The target, a relaxase/mobilization nuclease domain protein from Peptoniphilaceae: MKSLSQDMENVNTINKYREIYKYHKKNPEDKQFAEEYYSELSVYKIAAKEILENYKKLPNTKEILSNLDKLQEKKNTLMQEYSSSKSTMDEFYKIRKNYGIYMDKEMER

The starting antibody Fv: VH: QVQLVQSGAEVKKPGASVKVSCETSGYPFKFYATSWVRQAPGHGLEWMGWIRAIFDEINYAQKLQGRVTMTTDTSTSTAYMELRSLRSDDTAVYYCARLNMRTGSLDYWGQGTLVTVSS VL: DIQMTQSPSSVSASVGDRVTITCRASQGISNALAWFQHKPGKAPKLLIYAASKLASGVPSRFSGSGSGTDFTLTISSLQPEDFATYYCQQFYSDPITFGQGTRLEIK

Here is the predicted structure of the unmutated complex.
């Protein structure tokens, strides 16, 4: 039986490379991508195999891996929303700064 | 077919900022780095940095550190480069290019965006 | 930073000539070198990667050689459409750097 520490490392590997693996599975004809990400795909497959083998007696082992996919997608969506909100605030700061520069130039006239 | 289409030419005053867009198609944008390269009139090519959306990886040229920001929007497969505190020597044609991280090659390029900085 | 030095700065040649352009890296870069063609008003075009590998759609008259610090781009029989500026580029380490360019002018 593998340690909980090893299981945690395997889950971290799965999370890190999940999107790379999903793209490859949906696009097996993209040989350039498969070559570029060969190492990441290999490490993902090994980690996923170990998790499936350790937990194959538990119901819904594939569901557990699918739930990890869903959680990673939700995390990615929240990160995009944060970056978008930050960019909007940066645009507001730029507008305020430019308006101030314009008012200063008008006063100098 | 792999394509990178950049935003149009811009004229700016010293001290302003410029943001150039690079809309891509024909490849899985998130997994490829986008590099930015510029060429001032009478000069060669100068690398500015690259960004890769997967893993949120960014690397800026040291010369431009603090003045440049590179971002992506994976939902539109678009890369952006913003250069702040513009000076007259920032006048250049700005290119985006797809960087193959395995081979180091810049295999597909945008058409270029002329940015003119004049007082 | 790895400095890339090209020579000559410019060359004039006739259609059909064999043209050789060299590029020297300030330190060893193995085979991590690319060559680009750049025509006025157009984006740069990748010709050679990994020092000697021909990029897709590039005519076989173009070839690259070298490793370490000294690299060569050769055009075996110059054509009118080869009038351009040529750049080498290293990708051995960040920052990515380019040579200063070699202008190829048709006589």
């Amino acid at each position: 039986m593998k340690s909980l520490s090893q299981d945690m490392e395997n889950v971290n590997t799965i999370n890190k490379y999940r999107e790379i693996y999903k793209y490859h599975k949906k696009n097996p004809e993209d040989k350039q991508f498969a070559e570029e990400y060969y190492s990441e795909l290999s490490v993902y497959k090994i980690a996923a195999k170990e998790i499936l083998e350790n937990y194959k007696k538990l119901p819904n082992t594939k569901e557990i891996l699918s739930n990890l996919d869903k959680l990673q997608e939700k995390k990615n969506t929240l990160m995009q929303e944060y970056s978008s909100s930050k960019s909007t605030m940066d645009e507001f700061y730029k507008i305020r700064k430019n308006y101030g520069i314009y008012m200063d130039k008008e006063m100098e006239r | 077919q792999v394509q990178l289409v950049q935003s149009g030419a811009e004229v700016k005053k010293p001290g302003a900022s410029v943001k150039v867009s690079c809309e891509t198609s024909g490849y899985p944008f998130k997994f490829y780095a986008t590099s930015w390269v510029r060429q001032a009139p009478g000069h060669g090519l100068e690398w500015m940095g690259w960004i890769r959306a997967i893993f949120d990886e960014i690397n800026y040229a040291q010369k431009l550190q603090g003045r440049v920001t590179m971002t992506t929007d994976t939902s539109t497969s678009t890369a952006y480069m913003e250069l702040r505190s513009l000076r007259s020597d920032d006048t250049a044609v700005y290119y985006c290019a797809r960087l193959n991280m395995r081979t180091g090659s810049l295999d597909y390029w945008g058409q270029g965006t002329l940015v003119t900085v004049s007082s | 930073d790895i400095q890339m030095t090209q020579s000559p700065s410019s060359v004039s040649a006739s259609v059909g000539d064999r043209v050789t352009i060299t590029c020297r890296a300030s330190q060893g870069i193995s085979n991590a070198l690319a060559w680009f063609q750049h025509k006025p008003g157009k984006a740069p075009k990748l010709l050679i990667y990994a020092a000697s590998k021909l990029a897709s759609g590039v005519p076989s008259r173009f070839s690259g050689s070298g490793s370490g610090t000294d690299f060569t781009l050769t055009i075996s029989s110059l054509q009118p459409e080869d009038f351009a500026t040529y750049y080498c580029q290293q990708f051995y380490s960040d920052p990515i750097t380019f040579g200063q360019g070699t202008r190829l002018e048709i006589k």

The site was largely helical, running from target Lys16 to Ser39 and mixing aromatic residues with glutamates, with an additional loop around target Tyr99. The starting Fv could not be placed on the target with confidence. HC and LC mark the binder's heavy and light chains, each numbered sequentially. All structures and binding effects here, however plausible, were computed rather than measured.

## Variant 1: HC Arg98Asn

The HC Arg98Asn variant was predicted to bind about as strongly as the baseline, the best design so far, which at this point was the starting Fv. The shorter, neutral side chain in CDR-H3 made no consistent target contact, and the swap was dropped.

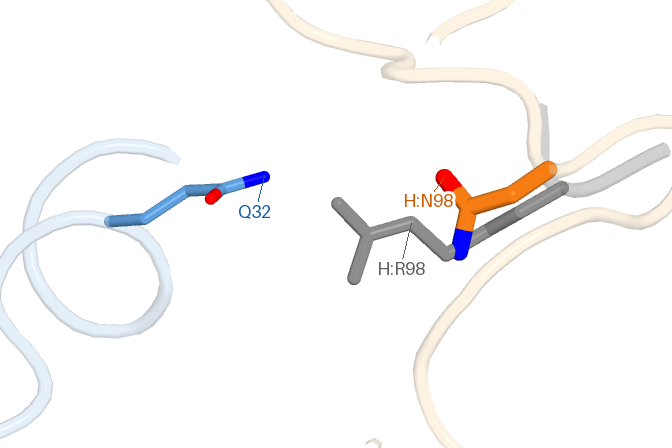
HC Arg98Asn, with the old side chain in gray, the new one in orange and target Gln32 in blue. Throughout, dashed lines are the polar contacts of just the one model drawn; a bond that most other predictions lack is treated as absent in the text.

## Variant 2: HC Tyr32Ile and Arg102His

With HC Tyr32Ile in CDR-H1 and HC Arg102His in CDR-H3, predicted binding was on par with the baseline. The isoleucine grazed target Glu36 and the histidine lay against it, to no evident benefit.

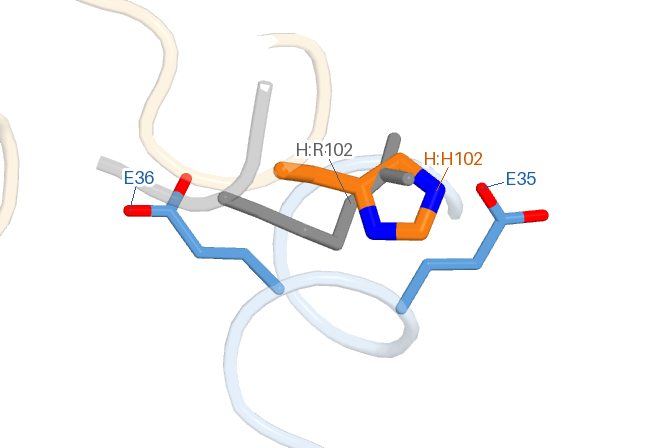
HC Arg102His with target Glu35 and Glu36.

## Variant 3: HC Arg102Ala

Against the baseline, HC Arg102Ala was computed to be roughly equivalent. Trimming this charged CDR-H3 side chain left the pose unresolved, so there were no contacts to compare.

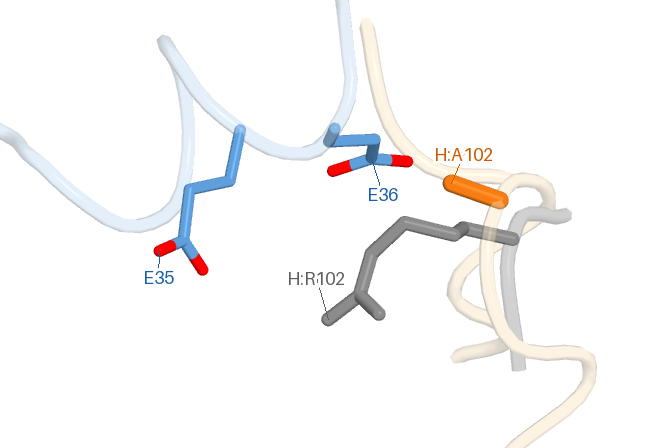
HC Arg102Ala with target Glu35 and Glu36.

## Variant 4: HC Phe31Val and Arg98Tyr

Given HC Phe31Val and HC Arg98Tyr, binding was expected to diminish. CDR-H1 lost an aromatic ring and CDR-H3 a positive charge, but without a reliable pose neither loss could be singled out.

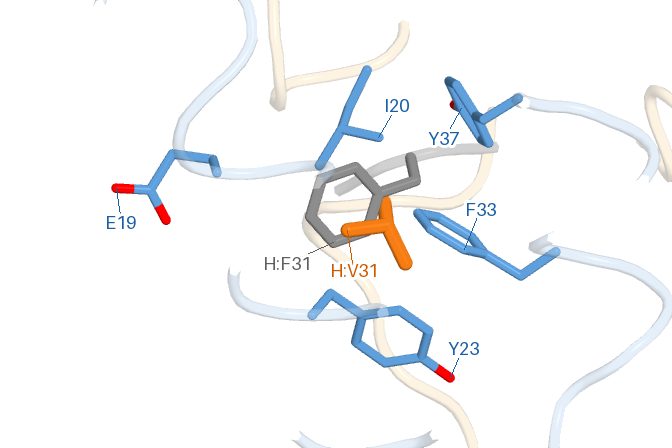
HC Phe31Val with target Glu19, Ile20, Tyr23, Phe33 and Tyr37.

## Variant 5: HC Arg102Lys

HC Arg102Lys came out level with the baseline in predicted binding. Lysine preserved the positive charge and rested on target Glu36, a chemically reasonable pairing that did not displace the starting design.

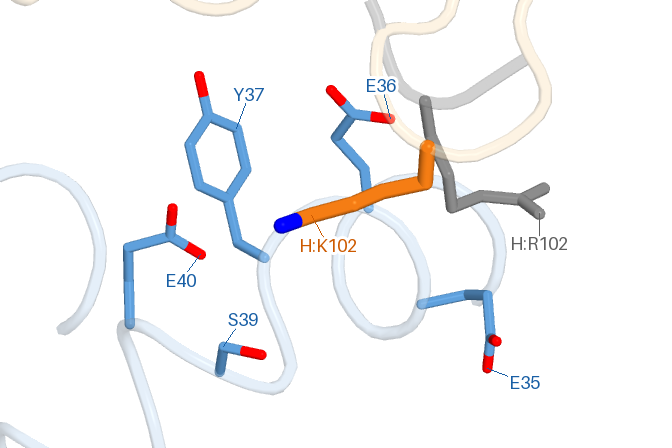
HC Arg102Lys with target Glu35, Glu36, Tyr37, Ser39 and Glu40.

## Variant 6: HC Pro28Arg and Phe31Tyr

Following HC Pro28Arg and HC Phe31Tyr, both in CDR-H1, predicted affinity decreased. Losing proline's rigidity or adding a hydroxyl to the ring may have hurt, but the placement remained too uncertain to tell.

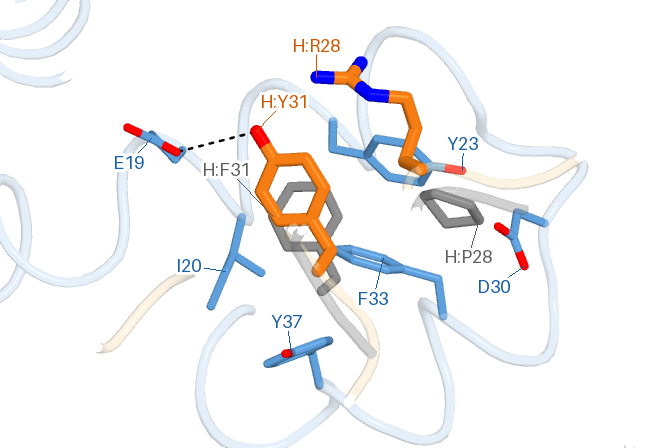
HC Pro28Arg and Phe31Tyr with target Glu19, Ile20, Tyr23, Asp30, Phe33 and Tyr37.

## Variant 7: HC Tyr32Trp and Met101Phe

The variant carrying HC Tyr32Trp and HC Met101Phe was predicted to bind more strongly, and became the baseline. Unlike the start, it had a defined pose. The CDR-H1 tryptophan lay against target Gln32 and Glu36, while the CDR-H3 phenylalanine met target Lys97 and made a backbone hydrogen bond to Glu36. Broader aromatic surfaces plausibly helped seat the loops, though neither swap was tested alone.

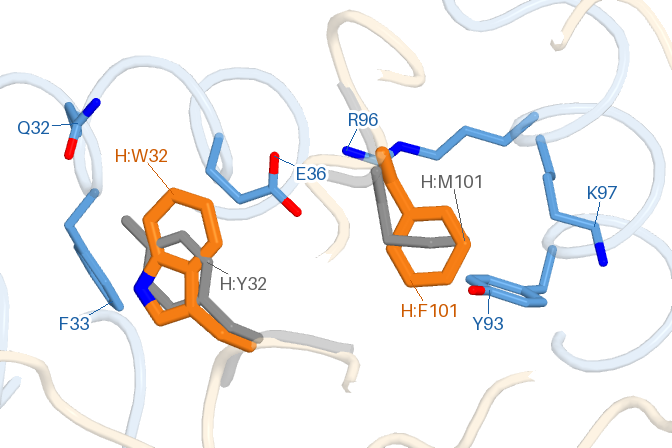
HC Tyr32Trp and Met101Phe, the old binder overlaid on the new pose, with target Gln32, Phe33, Glu36 and Lys97.

## Variant 8: HC Pro28Tyr and Leu99Val

HC Pro28Tyr with HC Leu99Val gave a poorer predicted binder. The proline had rested on target Tyr23, and the CDR-H3 leucine had only brushed target Glu36; afterwards the pose became uncertain. Lost proline packing was one possible cause, but valine could also have altered CDR-H3.

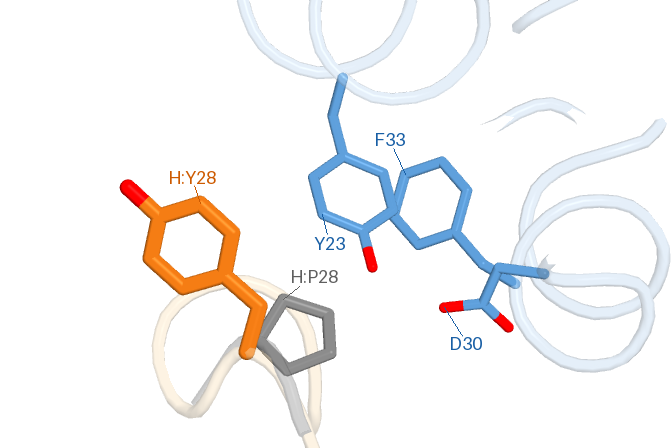
HC Pro28Tyr with target Tyr23, Asp30 and Phe33.

## Variant 9: HC Asp107Tyr

Compared with the baseline, HC Asp107Tyr was computed to bind better and was carried forward. The CDR-H3 aspartate had skimmed target Gln32, and the tyrosine found no stable partner, so contacts did not explain the gain. Removing a negative charge near an acidic surface may have helped.

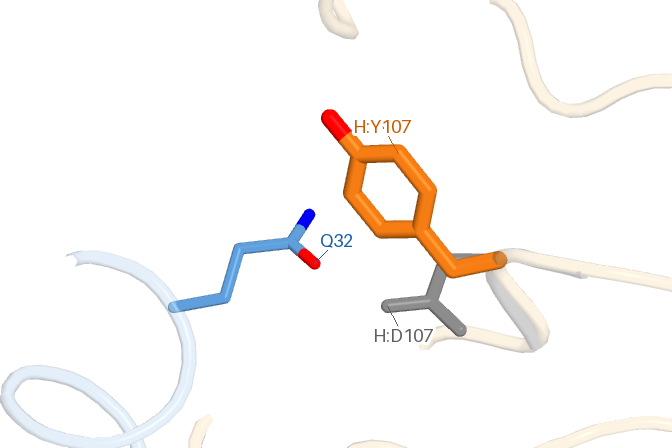
HC Asp107Tyr, the old binder overlaid on the new pose, with target Gln32.

## Variant 10: HC Trp50Ser and LC Tyr49Arg

Given HC Trp50Ser in CDR-H2 and LC Tyr49Arg in the framework, expected binding was essentially unaltered. Neither original residue had engaged the target steadily; nor did the serine, and the arginine only just reached target Glu35. Neither swap was kept.

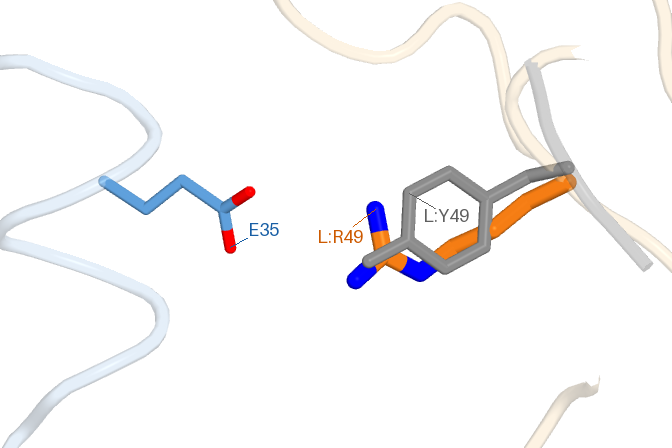
LC Tyr49Arg with target Glu35.

## Variant 11: HC Thr103Arg

HC Thr103Arg was predicted to bind far more tightly, and became the baseline. Where the CDR-H3 threonine had no lasting contact, the long, cationic arginine packed against target Glu35 and formed a salt bridge with it. The pose also shifted: HC Phe101 and LC Phe91 settled onto target Tyr99, LC Asp94 hydrogen-bonded to it, and HC Ile54 left target Ile20. The new charge pair was the most direct explanation.

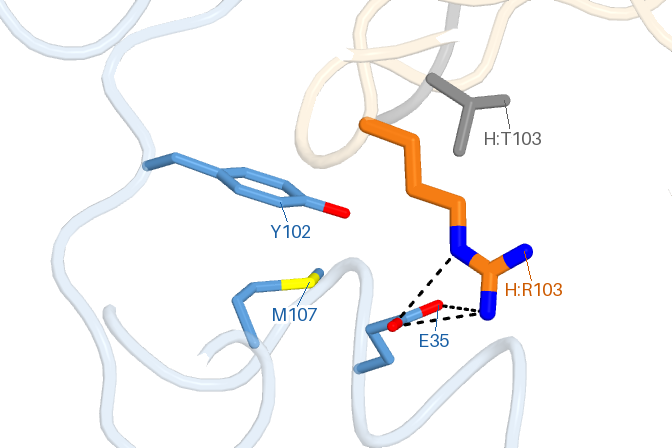
HC Thr103Arg with target Glu35, Tyr102 and Met107.

## Variant 12: HC Arg102Pro

After HC Arg102Pro, predicted affinity fell sharply. The arginine had lain along target Glu35 and Glu36, with a backbone hydrogen bond to Glu36 and a hydrogen bond to Ser39. Proline kept only the Glu36 packing, probably because it is short, lacks an amide hydrogen and constrains the loop. HC Arg52 gained a salt bridge to target Glu36, but HC Ile54 traded target Glu19 for Ile20, and HC Phe101 and LC Phe91 left target Tyr99.

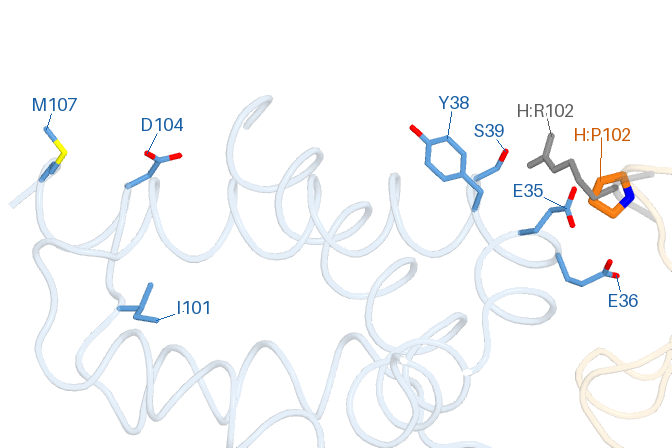
HC Arg102Pro with target Glu35, Glu36, Tyr38 and Ser39.

## Variant 13: HC Trp32Arg

The HC Trp32Arg variant was predicted to bind far less strongly. The indole had covered target Gln32 and Glu36, and with arginine no dependable pose remained. Despite the neighbouring acid, this position apparently needed a broad ring more than a positive charge.

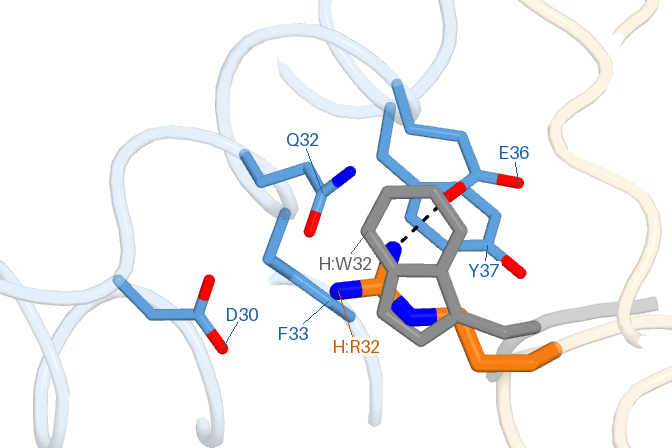
HC Trp32Arg with target Asp30, Gln32, Phe33, Glu36 and Tyr37.

## Variant 14: LC Ala32Ser

LC Ala32Ser in CDR-L1 left predicted binding about on par, and was not adopted. Neither side chain held a target contact, yet the pose shifted, and HC Phe101, LC Phe91 and LC Asp94 lost interactions with target Tyr99. Those interactions therefore seemed dispensable.

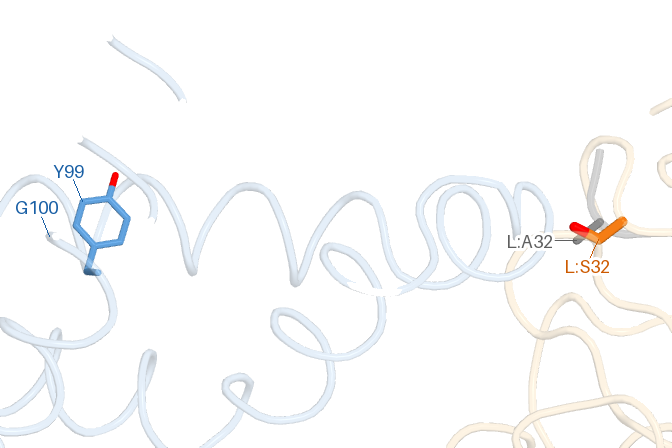
LC Ala32Ser with target Tyr99 and Gly100.

## Variant 15: LC Tyr49Arg and Ala50Val

Against the baseline, framework LC Tyr49Arg with LC Ala50Val in CDR-L2 was computed to bind worse. Neither position engaged the target consistently, before or after. The pose moved, bringing HC Trp32 onto target Phe33 and breaking the same Tyr99 interactions. Since the previous variant tolerated that loss, the contacts left this decline unexplained.

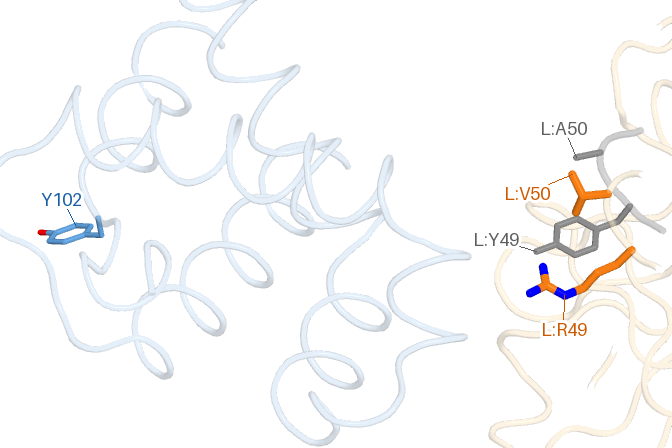
LC Tyr49Arg and Ala50Val with target Tyr102.

## Variant 16: HC Phe101Leu

Given HC Phe101Leu, binding was expected to weaken. Leucine retained the backbone hydrogen bond to target Glu36 but not the ring's contact with Tyr99. As the pose shifted, LC Phe91 and LC Asp94 also lost Tyr99 interactions, and HC Arg103 lost its packing against target Glu35. The ring may thus have helped position CDR-H3 as a whole.

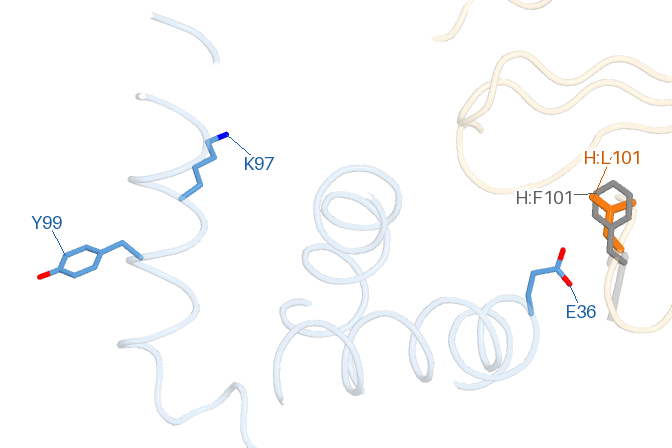
HC Phe101Leu with target Glu36, Lys97 and Tyr99.

## The final design and the target's preferences

The best design overall was variant 11: VH: QVQLVQSGAEVKKPGASVKVSCETSGYPFKFWATSWVRQAPGHGLEWMGWIRAIFDEINYAQKLQGRVTMTTDTSTSTAYMELRSLRSDDTAVYYCARLNFRRGSLYYWGQGTLVTVSS VL: DIQMTQSPSSVSASVGDRVTITCRASQGISNALAWFQHKPGKAPKLLIYAASKLASGVPSRFSGSGSGTDFTLTISSLQPEDFATYYCQQFYSDPITFGQGTRLEIK

It carried HC Tyr32Trp, Met101Phe, Thr103Arg and Asp107Tyr, and was predicted to bind far better than the start, through an interface modelled with moderate confidence.

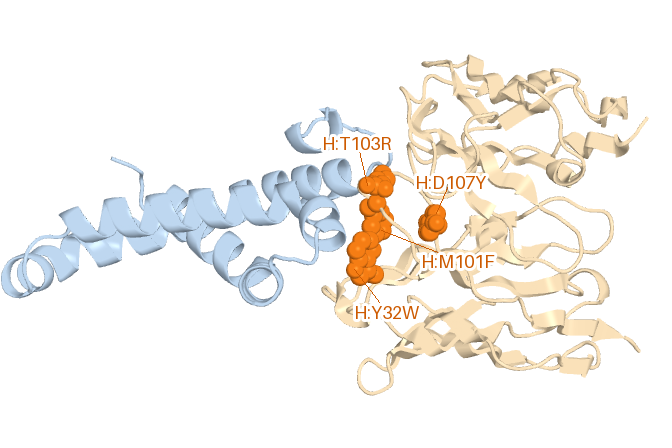
The final complex, with the target pale blue, the binder pale orange and side chains changed from the start as orange spheres.

The predictions favored long, positive side chains against target Glu35 and Glu36, supplied by HC Arg102 and Arg103, supported by large aromatics at HC 32 and 101. They also preferred tyrosine to aspartate at HC 107.

Further along the site, the favored design used nonpolar packing: HC Phe31 against target Ile20, Tyr23, Phe33 and Tyr37, HC Pro28 against Tyr23, and HC Phe55 against Lys16, Tyr17 and Ile20. HC Lys30 formed a salt bridge with target Glu19, while HC Arg52 and Arg98 hydrogen-bonded to target Tyr37 and Gln32, respectively. HC Trp50 and LC Phe91, Asp94 and Ile96 gathered around target Tyr99, with less certain benefit.

The predictions argued most strongly against proline at HC 102 and arginine at HC 32, and also against leucine at HC 101. Replacing HC Pro28 or Phe31 looked unfavorable too, as did changing LC 49 and 50 together, though that evidence came only from paired swaps.